Our target was the protein component of ribonuclease P from Chloroflexota, and we began with a 63-residue minibinder. Every structure and outcome here was predicted, with no binding measurements behind it.

The target sequence: MQKRHRLRKSKDFAAARREGKSWADRMLVLVARRTDNECSRFGFSVSKRVGNAVVRNRIKRRLKEAARTEYLPRLSESWDLVVIARKDAANADYHRLNRSLRRLFRRAKIIDDRANRQTANSGAGSSVNVSPASSSPASSSPK

The starting binder: MSPAQIERARRLRRRALEEYKDQPIIRAPIKGLFAAALESGKAEDMAIYIAFLEALLGLGDQQ

The predicted pose of the binder on its target:
Amino acid sequence: MQKRHRLRKSKDFAAARREGKSWADRMLVLVARRTDNECSRFGFSVSKRVGNAVVRNRIKRRLKEAARTEYLPRLSESWDLVVIARKDAANADYHRLNRSLRRLFRRAKIIDDRANRQTANSGAGSSVNVSPASSSPASSSPK
Amino acid sequence: MSPAQIERARRLRRRALEEYKDQPIIRAPIKGLFAAALESGKAEDMAIYIAFLEALLGLGDQQ
């Protein structure tokens, strides 16, 4: 995730919790504060009970990927966000982590109704040249 | 706020600092939010802090 989207200072996290709110499910805790910064920032933390450093880094990378690809483009306002993985995240694959994140983002009202208008699953219903071909079918490659 | 509430918060804080000791980004908030709740003197602020620690530790789960 690019440097401008990284929340790295503990004082910024403290401010996000103090001025914002938190939500939790079995695997994750989300801390969120709206800001007037130019762009949103994500911080990530993983409980040591998730596993050793290799396991914790893998979970952190999966969370970073979900945040970068699924949620950052959908934010209509600027946020300081911290995602914290708890013990039950230890064996979660990307899809479980992503579903948990989505649930927390919706409960926090961070993602916009615009995602619903795009029919969250199927996508395509837009008129006009939205570049459906954007899909440059990269997947035609070897893997 | 009661002494019992403060003592519970202190125990949970110690556990959370241990569980996240290799995570510098979260350690300062765990400490600073406790200090802020103490400074406010309001039981509600301490309860919010305790709930946050319970979420970090997974103690609010059904299991």
């Amino acid at each position: 995730m690019q440097k401008r989207h990284r929340l790295r200072k503990s004082k910024d996290f403290a401010a996000a919790r103090r001025e914002g709110k938190s939500w939790a499910d079995r695997m994750l805790v989300l801390v969120a504060r709206r800001t007037d910064n130019e762009c949103s920032r994500f911080g990530f933390s993983v409980s040591k009970r998730v596993g050793n450093a290799v396991v914790r880094n893998r979970i952190k990378r999966r969370l970073k990927e979900a945040a970068r690809t699924e949620y950052l483009p959908r934010l209509s306002e600027s946020w300081d966000l911290v995602v914290i993985a708890r013990k039950d995240a230890a064996n979660a694959d990307y899809h479980r982590l992503n579903r948990s994140l989505r649930r927390l983002f919706r409960r926090a009202k961070i993602i916009d109704d615009r995602a619903n208008r795009q029919t969250a699953n199927s996508g395509a219903g837009s008129s006009v040249n939205v570049s459906p071909a954007s899909s440059s079918p990269a997947s035609s490659s070897p893997k | 706020m009661s002494p019992a509430q403060i003592e519970r918060a202190r125990r949970l804080r110690r556990r959370a600092l241990e569980e996240y000791k290799d995570q510098p980004i979260i350690r300062a908030p765990i400490k600073g939010l406790f200090a802020a709740a103490l400074e406010s003197g309001k039981a509600e602020d301490m309860a919010i802090y305790i709930a946050f620690l319970e979420a970090l530790l997974g103690l609010g789960d059904q299991q």

The binder met the target with three helices. From the first, Glu18 and Glu19 formed salt bridges with target Lys48 and Arg49, while Tyr20 rested against target Val46, Ser47 and Ile84. The second gathered Ile25, Ile26 and Pro29 around target Phe13. The third set Phe52 and Leu56 against the target's strands, and the backbone of its Ala55 hydrogen-bonded to target Arg86. Each round altered the best design so far, which we'll call the parent.

## Round 1: Ile25Glu

With Ile25Glu, predicted binding was weaker. The isoleucine had nestled against target Leu7, Arg8 and Phe13, and the variant could not be placed reliably. A charge probably suited this partly greasy patch poorly.

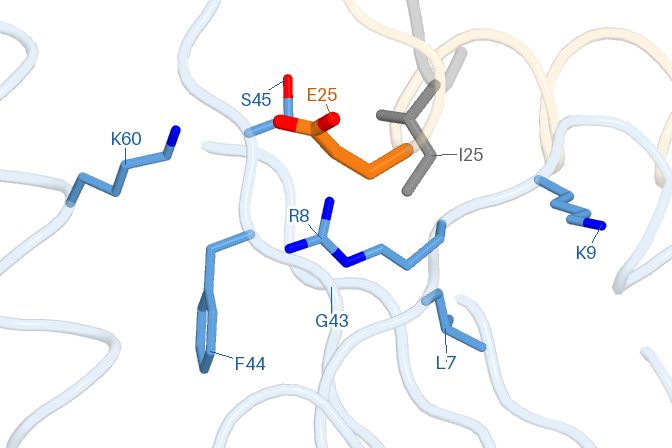
Ile25Glu, with the old side chain gray, the new one orange, and target residues including Leu7 and Arg8 blue. The close-ups each come from a single predicted structure, whose polar contacts are dashed; the text follows the consensus of the predictions, so the two can differ.

## Round 2: Ile26Val

Ile26Val came out far ahead in the prediction and became the parent. Valine kept target Ile84 but let go of Phe13. The binder shifted, bringing its Pro24, Ile25 and Ala28 against target Ser10, Gly43 and Phe13, respectively, while its Glu18 lost a salt bridge. Trimming one carbon may have let the second helix settle more comfortably.

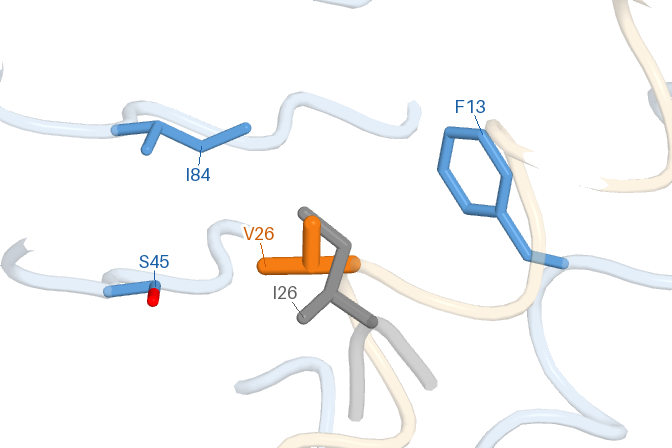
Ile26Val beside target Phe13, Ser45 and Ile84.

## Round 3: Ala35Gln

Ala35Gln was expected to hurt. Neither side chain at this second-helix position touched the target steadily. Binder Tyr20 lost contact with target Ile84, so the cost may have been indirect.

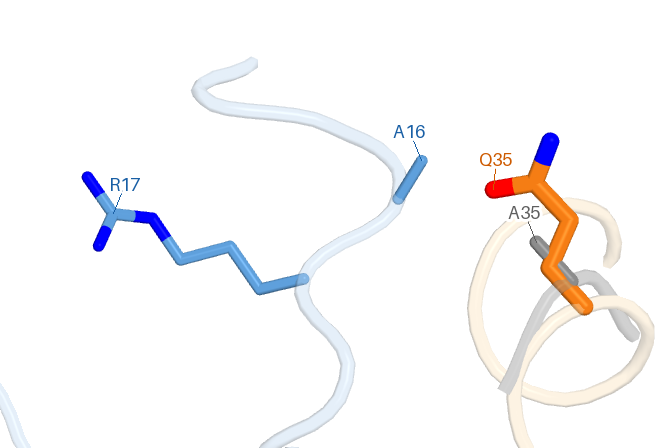
Ala35Gln with target Ala16 and Arg17.

## Round 4: Ile25Thr

Ile25Thr ranked lower than the parent. Isoleucine had reached target Leu7, Gly43, Phe44 and Val82; threonine only grazed Val82, and the binder moved. Together with the glutamate result, this suggested a need for nonpolar bulk here.

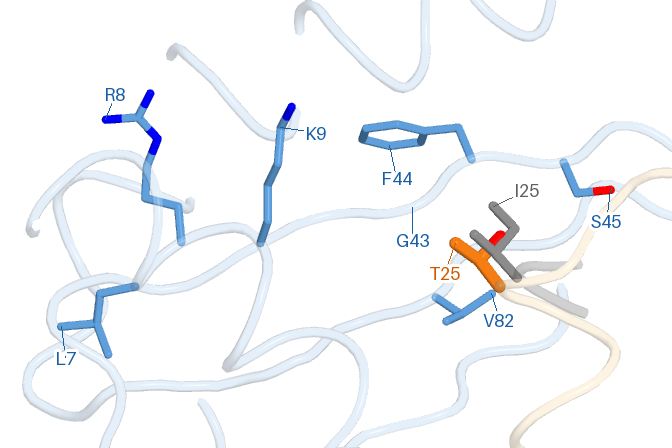
Ile25Thr amid target Leu7, Gly43, Phe44 and Val82.

## Round 5: Glu19Asp and Ala55Ile

Pairing Glu19Asp with Ala55Ile made predicted binding much weaker. Aspartate preserved the salt bridge to target Arg49, and isoleucine reached target Val29. But the binder shifted, and its second helix lost contacts with target Ser10, Gly20 and Val31. Either substitution could have been responsible.

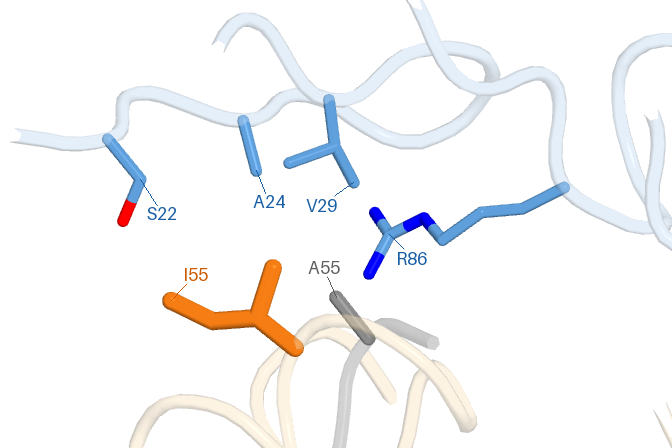
Ala55Ile near target Ala24, Val29 and Arg86.

## Round 6: Glu7Lys and Gly60Asp

Glu7Lys and Gly60Asp together were expected to help, and both were carried forward. Binder position 7, in the first helix, had no steady target contact before or after. In the binder's tail, Asp60 formed a salt bridge with target Arg86 where glycine had offered nothing lasting. That charge pairing was a plausible explanation, though neither substitution was tested alone.

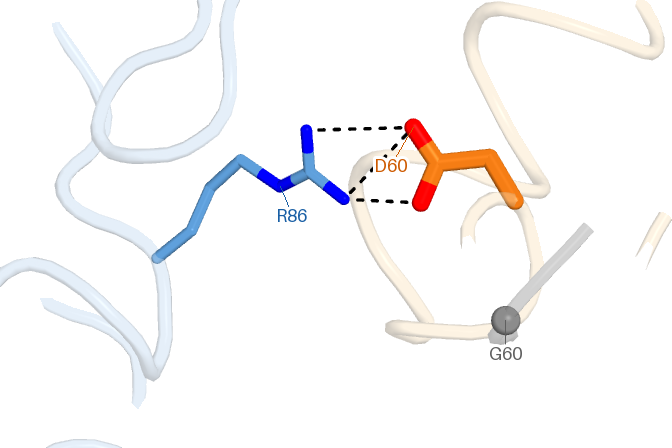
Gly60Asp and target Arg86, with the old binder overlaid on the new pose.

## Round 7: Pro24Leu and Ala55Glu

The prediction put Pro24Leu with Ala55Glu far behind. Binder Pro24 had leaned on target Ser10, and binder Ala55 on target Arg86. The variant had no dependable placement, leaving the cause unclear.

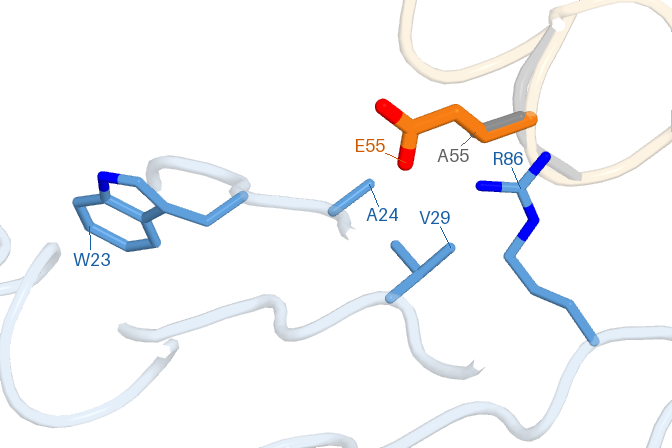
Ala55Glu superimposed on the parent's pose, near target Trp23, Val29 and Arg86.

## Round 8: Pro24Glu

Pro24Glu left predicted binding about the same. Glutamate gave up target Ser10 and merely brushed Phe13, while binder Ile25 gained packing and binder Glu39 paired with target Arg18. Proline was apparently dispensable here.

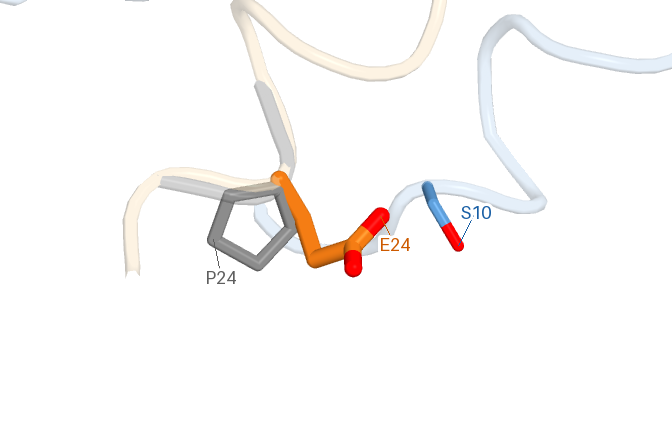
Pro24Glu beside target Ser10.

## Round 9: Gly32Ala

Gly32Ala ranked far lower. Glycine had just skimmed target Arg17, and alanine found no steady partner. The binder shifted, separating its Ala28 from target Phe13 and its Leu33 from target Gly20. Even a methyl group may have disturbed how the second helix sat.

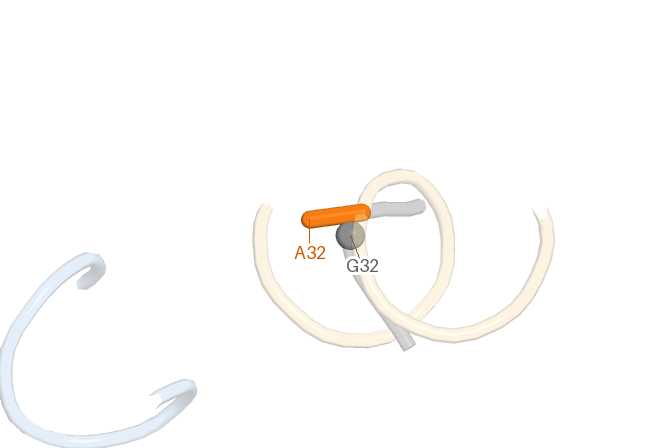
Gly32Ala, with the old binder overlaid on the new pose and no target residue near enough to draw.

## Round 10: Ile48Asn

Predicted binding was stronger with Ile48Asn, which joined the parent. This third-helix position went from nonpolar to polar without steadily touching the target in either form. The contacts did not explain the gain.

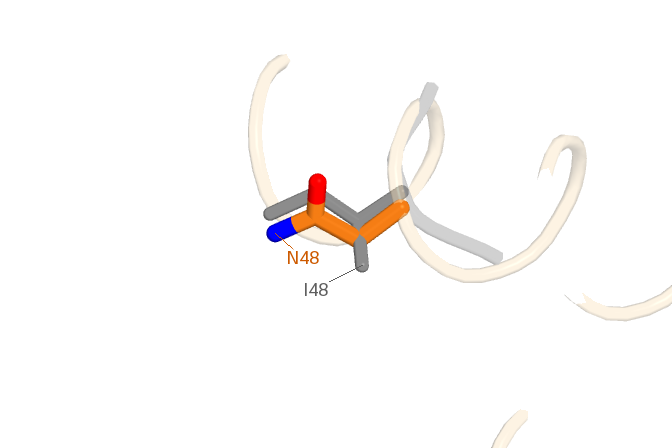
Ile48Asn, with no target residue close enough to show.

## Round 11: Tyr20Thr and Gly32Trp

Tyr20Thr plus Gly32Trp was expected to hurt badly. Threonine lost the tyrosine's light contacts with target Ser45, Ser47 and Ile84. Tryptophan reached target Val31, Arg33 and Asp80, but the binder moved and its Pro29 left target Phe13. The new packing may have come at the expense of the overall fit.

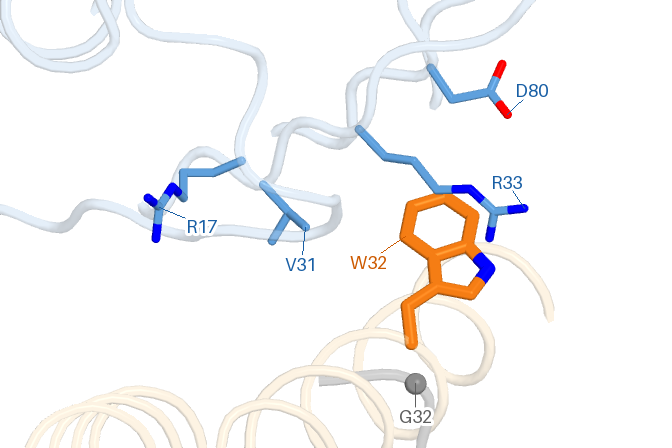
Gly32Trp with target Arg17, Val31, Arg33 and Asp80.

## Round 12: Ala28Leu and Leu33Val

Ala28Leu and Leu33Val fell far behind in the prediction. The larger Leu28 kept target Ser10 but lost Phe13, while the shorter Val33 left target Gly20 and scarcely reached Arg17. Valine also favors helices less than leucine does, although the two effects could not be separated.

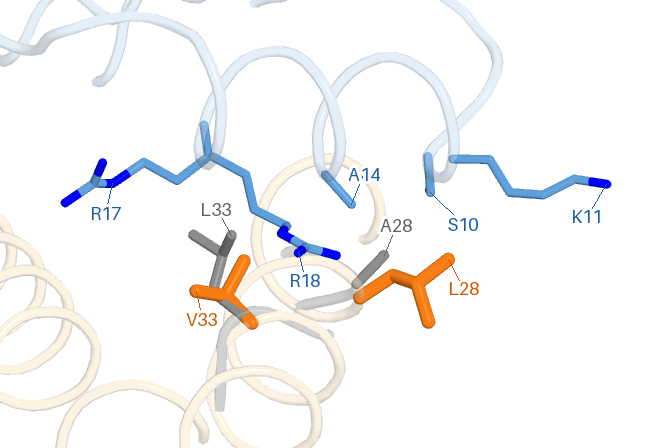
Ala28Leu and Leu33Val near target Ser10, Ala14 and Arg17, with the old binder overlaid on the new pose.

## Round 13: Gly32Tyr and Ala55Tyr

With Gly32Tyr and Ala55Tyr, predicted binding was much weaker. The first ring lay against target Lys11 and Ala14, and the second against target Ser22, Trp23, Ala24 and Val29. Meanwhile, binder Ile25 and Val26 came away from target Val82 and Ile84. The added bulk plausibly pushed the binder off that nonpolar surface.

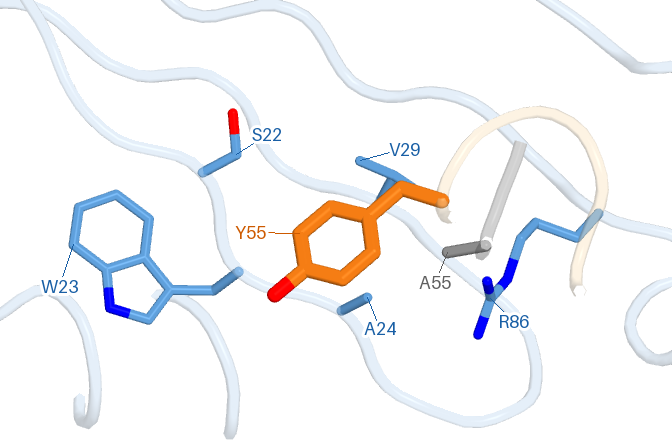
Ala55Tyr among target Ser22, Trp23, Ala24, Val29 and Arg86.

## Round 14: Lys31Leu

Lys31Leu ranked about level with the parent. Neither residue engaged the target steadily, so the charge at this second-helix position seemed to matter little.

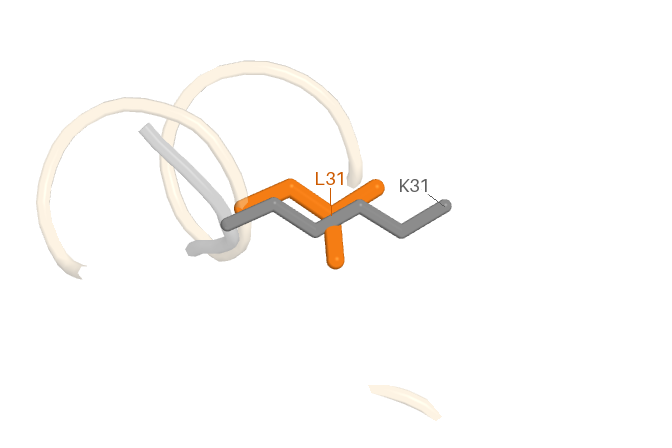
Lys31Leu, with no target residue within drawing range.

## Round 15: Glu39Lys

Glu39Lys made little difference to the prediction. Reversing the charge removed only a glancing contact with target Arg18, and binder Gln23 gained a hydrogen bond to the backbone of target Val46.

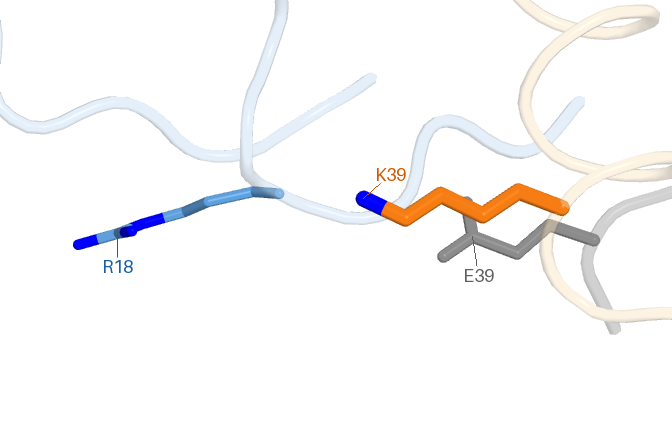
Glu39Lys near target Arg18.

## Round 16: Ala36Trp

Ala36Trp was expected neither to help nor to hurt. Alanine had brushed target Arg18, whereas tryptophan rested on target Glu19. Binder Gln23 and Asn48 added hydrogen bonds to target Val46 and Ser22, yet these brought no clear advantage, and the parent stayed.

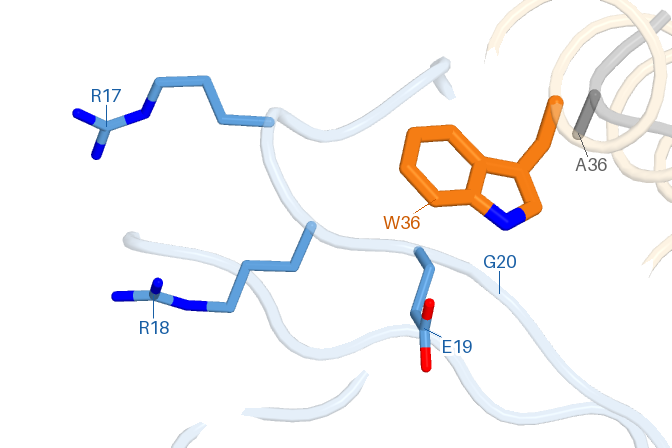
Ala36Trp alongside target Arg17, Arg18, Glu19 and Gly20.

## Round 17: Tyr20Asn and Leu33Gln

Combining Tyr20Asn and Leu33Gln sent the design far lower in the ranking. Asparagine only grazed target Arg49, while glutamine hydrogen-bonded to the target backbone at Arg17 and Gly20. The binder shifted, breaking the salt bridges from its Glu19 and Asp22 to target Arg49 and Lys48. The new hydrogen bonds apparently could not compensate.

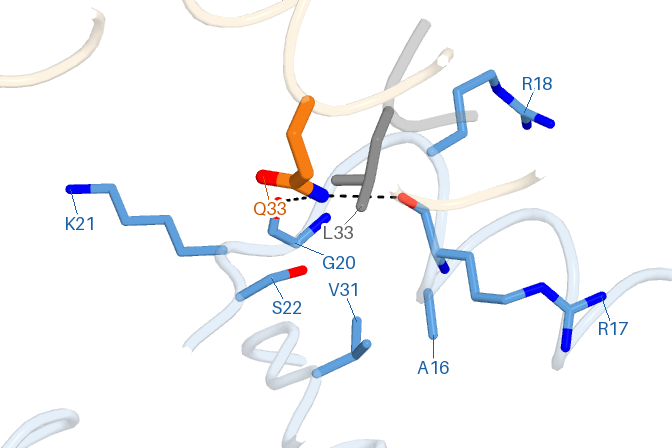
Leu33Gln with target Arg17, Gly20, Lys21 and Ser22.

## Round 18: Tyr20Asn and Ala28Pro

Tyr20Asn with Ala28Pro greatly weakened predicted binding. Asparagine held no steady contact, though proline kept alanine's partners, target Ser10 and Phe13. The binder moved, and its Ala55 lost the hydrogen bond to target Arg86. Proline may have strained the helix, but losing the tyrosine could also have mattered.

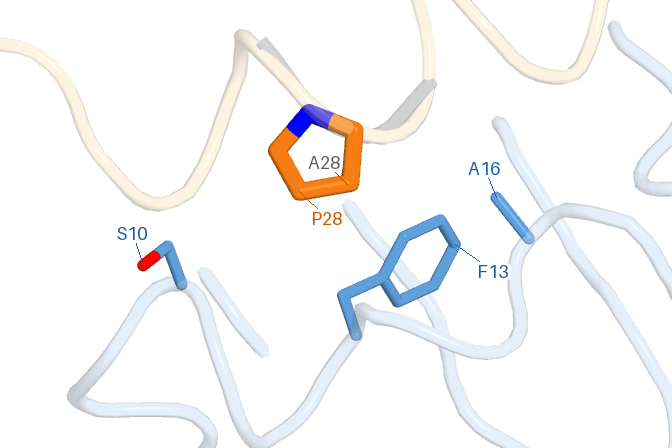
Ala28Pro near target Ser10, Phe13 and Ala16, with the old binder overlaid on the new pose.

## Round 19: Val26Ile

Val26Ile came out far behind in the prediction. Isoleucine kept target Ile84 and added Ser45, so lost packing was not the explanation. As in round 2, the smaller valine seemed to fit these strands better.

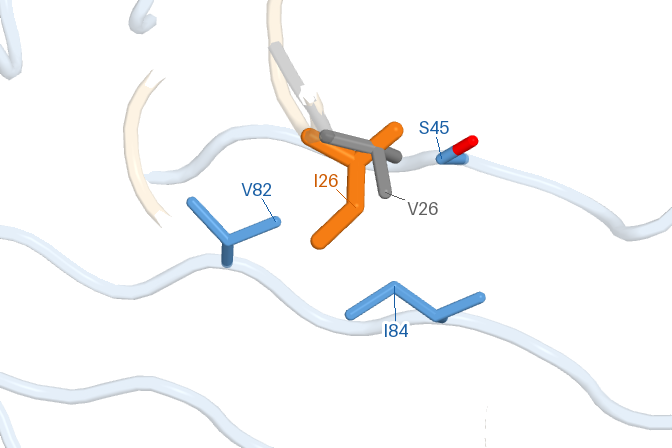
Val26Ile beside target Ser45, Val82 and Ile84.

## What the predictions favored

The best design was the parent from round 10. It carried Glu7Lys, Ile26Val, Ile48Asn and Gly60Asp, ranked far above the start, and had a confidently modelled interface.

Its sequence: MSPAQIKRARRLRRRALEEYKDQPIVRAPIKGLFAAALESGKAEDMANYIAFLEALLGLDDQQ

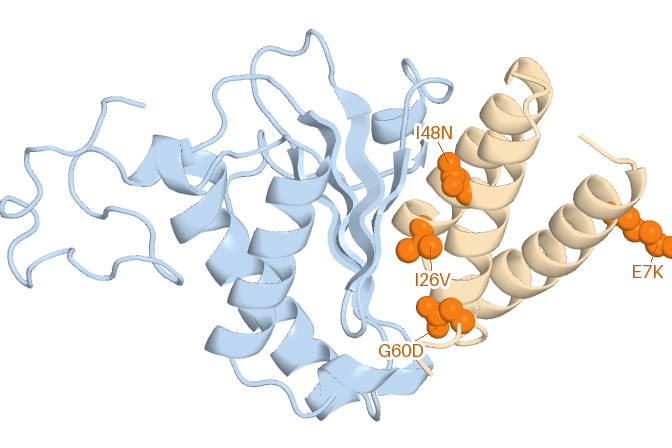
The final complex, with the target pale blue, the binder pale orange, and side chains changed from the start as orange spheres.

So what did this target want? The predictions favored a closely fitted nonpolar center: binder Ile25 against target Leu7, Gly43 and Val82, Val26 and Leu56 against target Ile84, compact Ala28 and Pro29 against target Phe13, and aromatic Phe52 over target Val29 and Val31. Around it, the binder's acidic Glu19, Asp22 and Asp60 met target Arg49, Lys48 and Arg86. Asparagine was preferred at binder position 48, for unclear reasons.

On the binder, the predictions argued against glutamate or threonine at 25, isoleucine at 26, glutamine at 35, and adding a side chain at Gly32. They also supported keeping Tyr20, Ala28, Leu33 and a small Ala55, though that evidence came only from paired substitutions. Positions 24, 31, 36 and 39 each tolerated a single substitution. Above all, they favored a well-seated second helix over extra contacts from bigger side chains.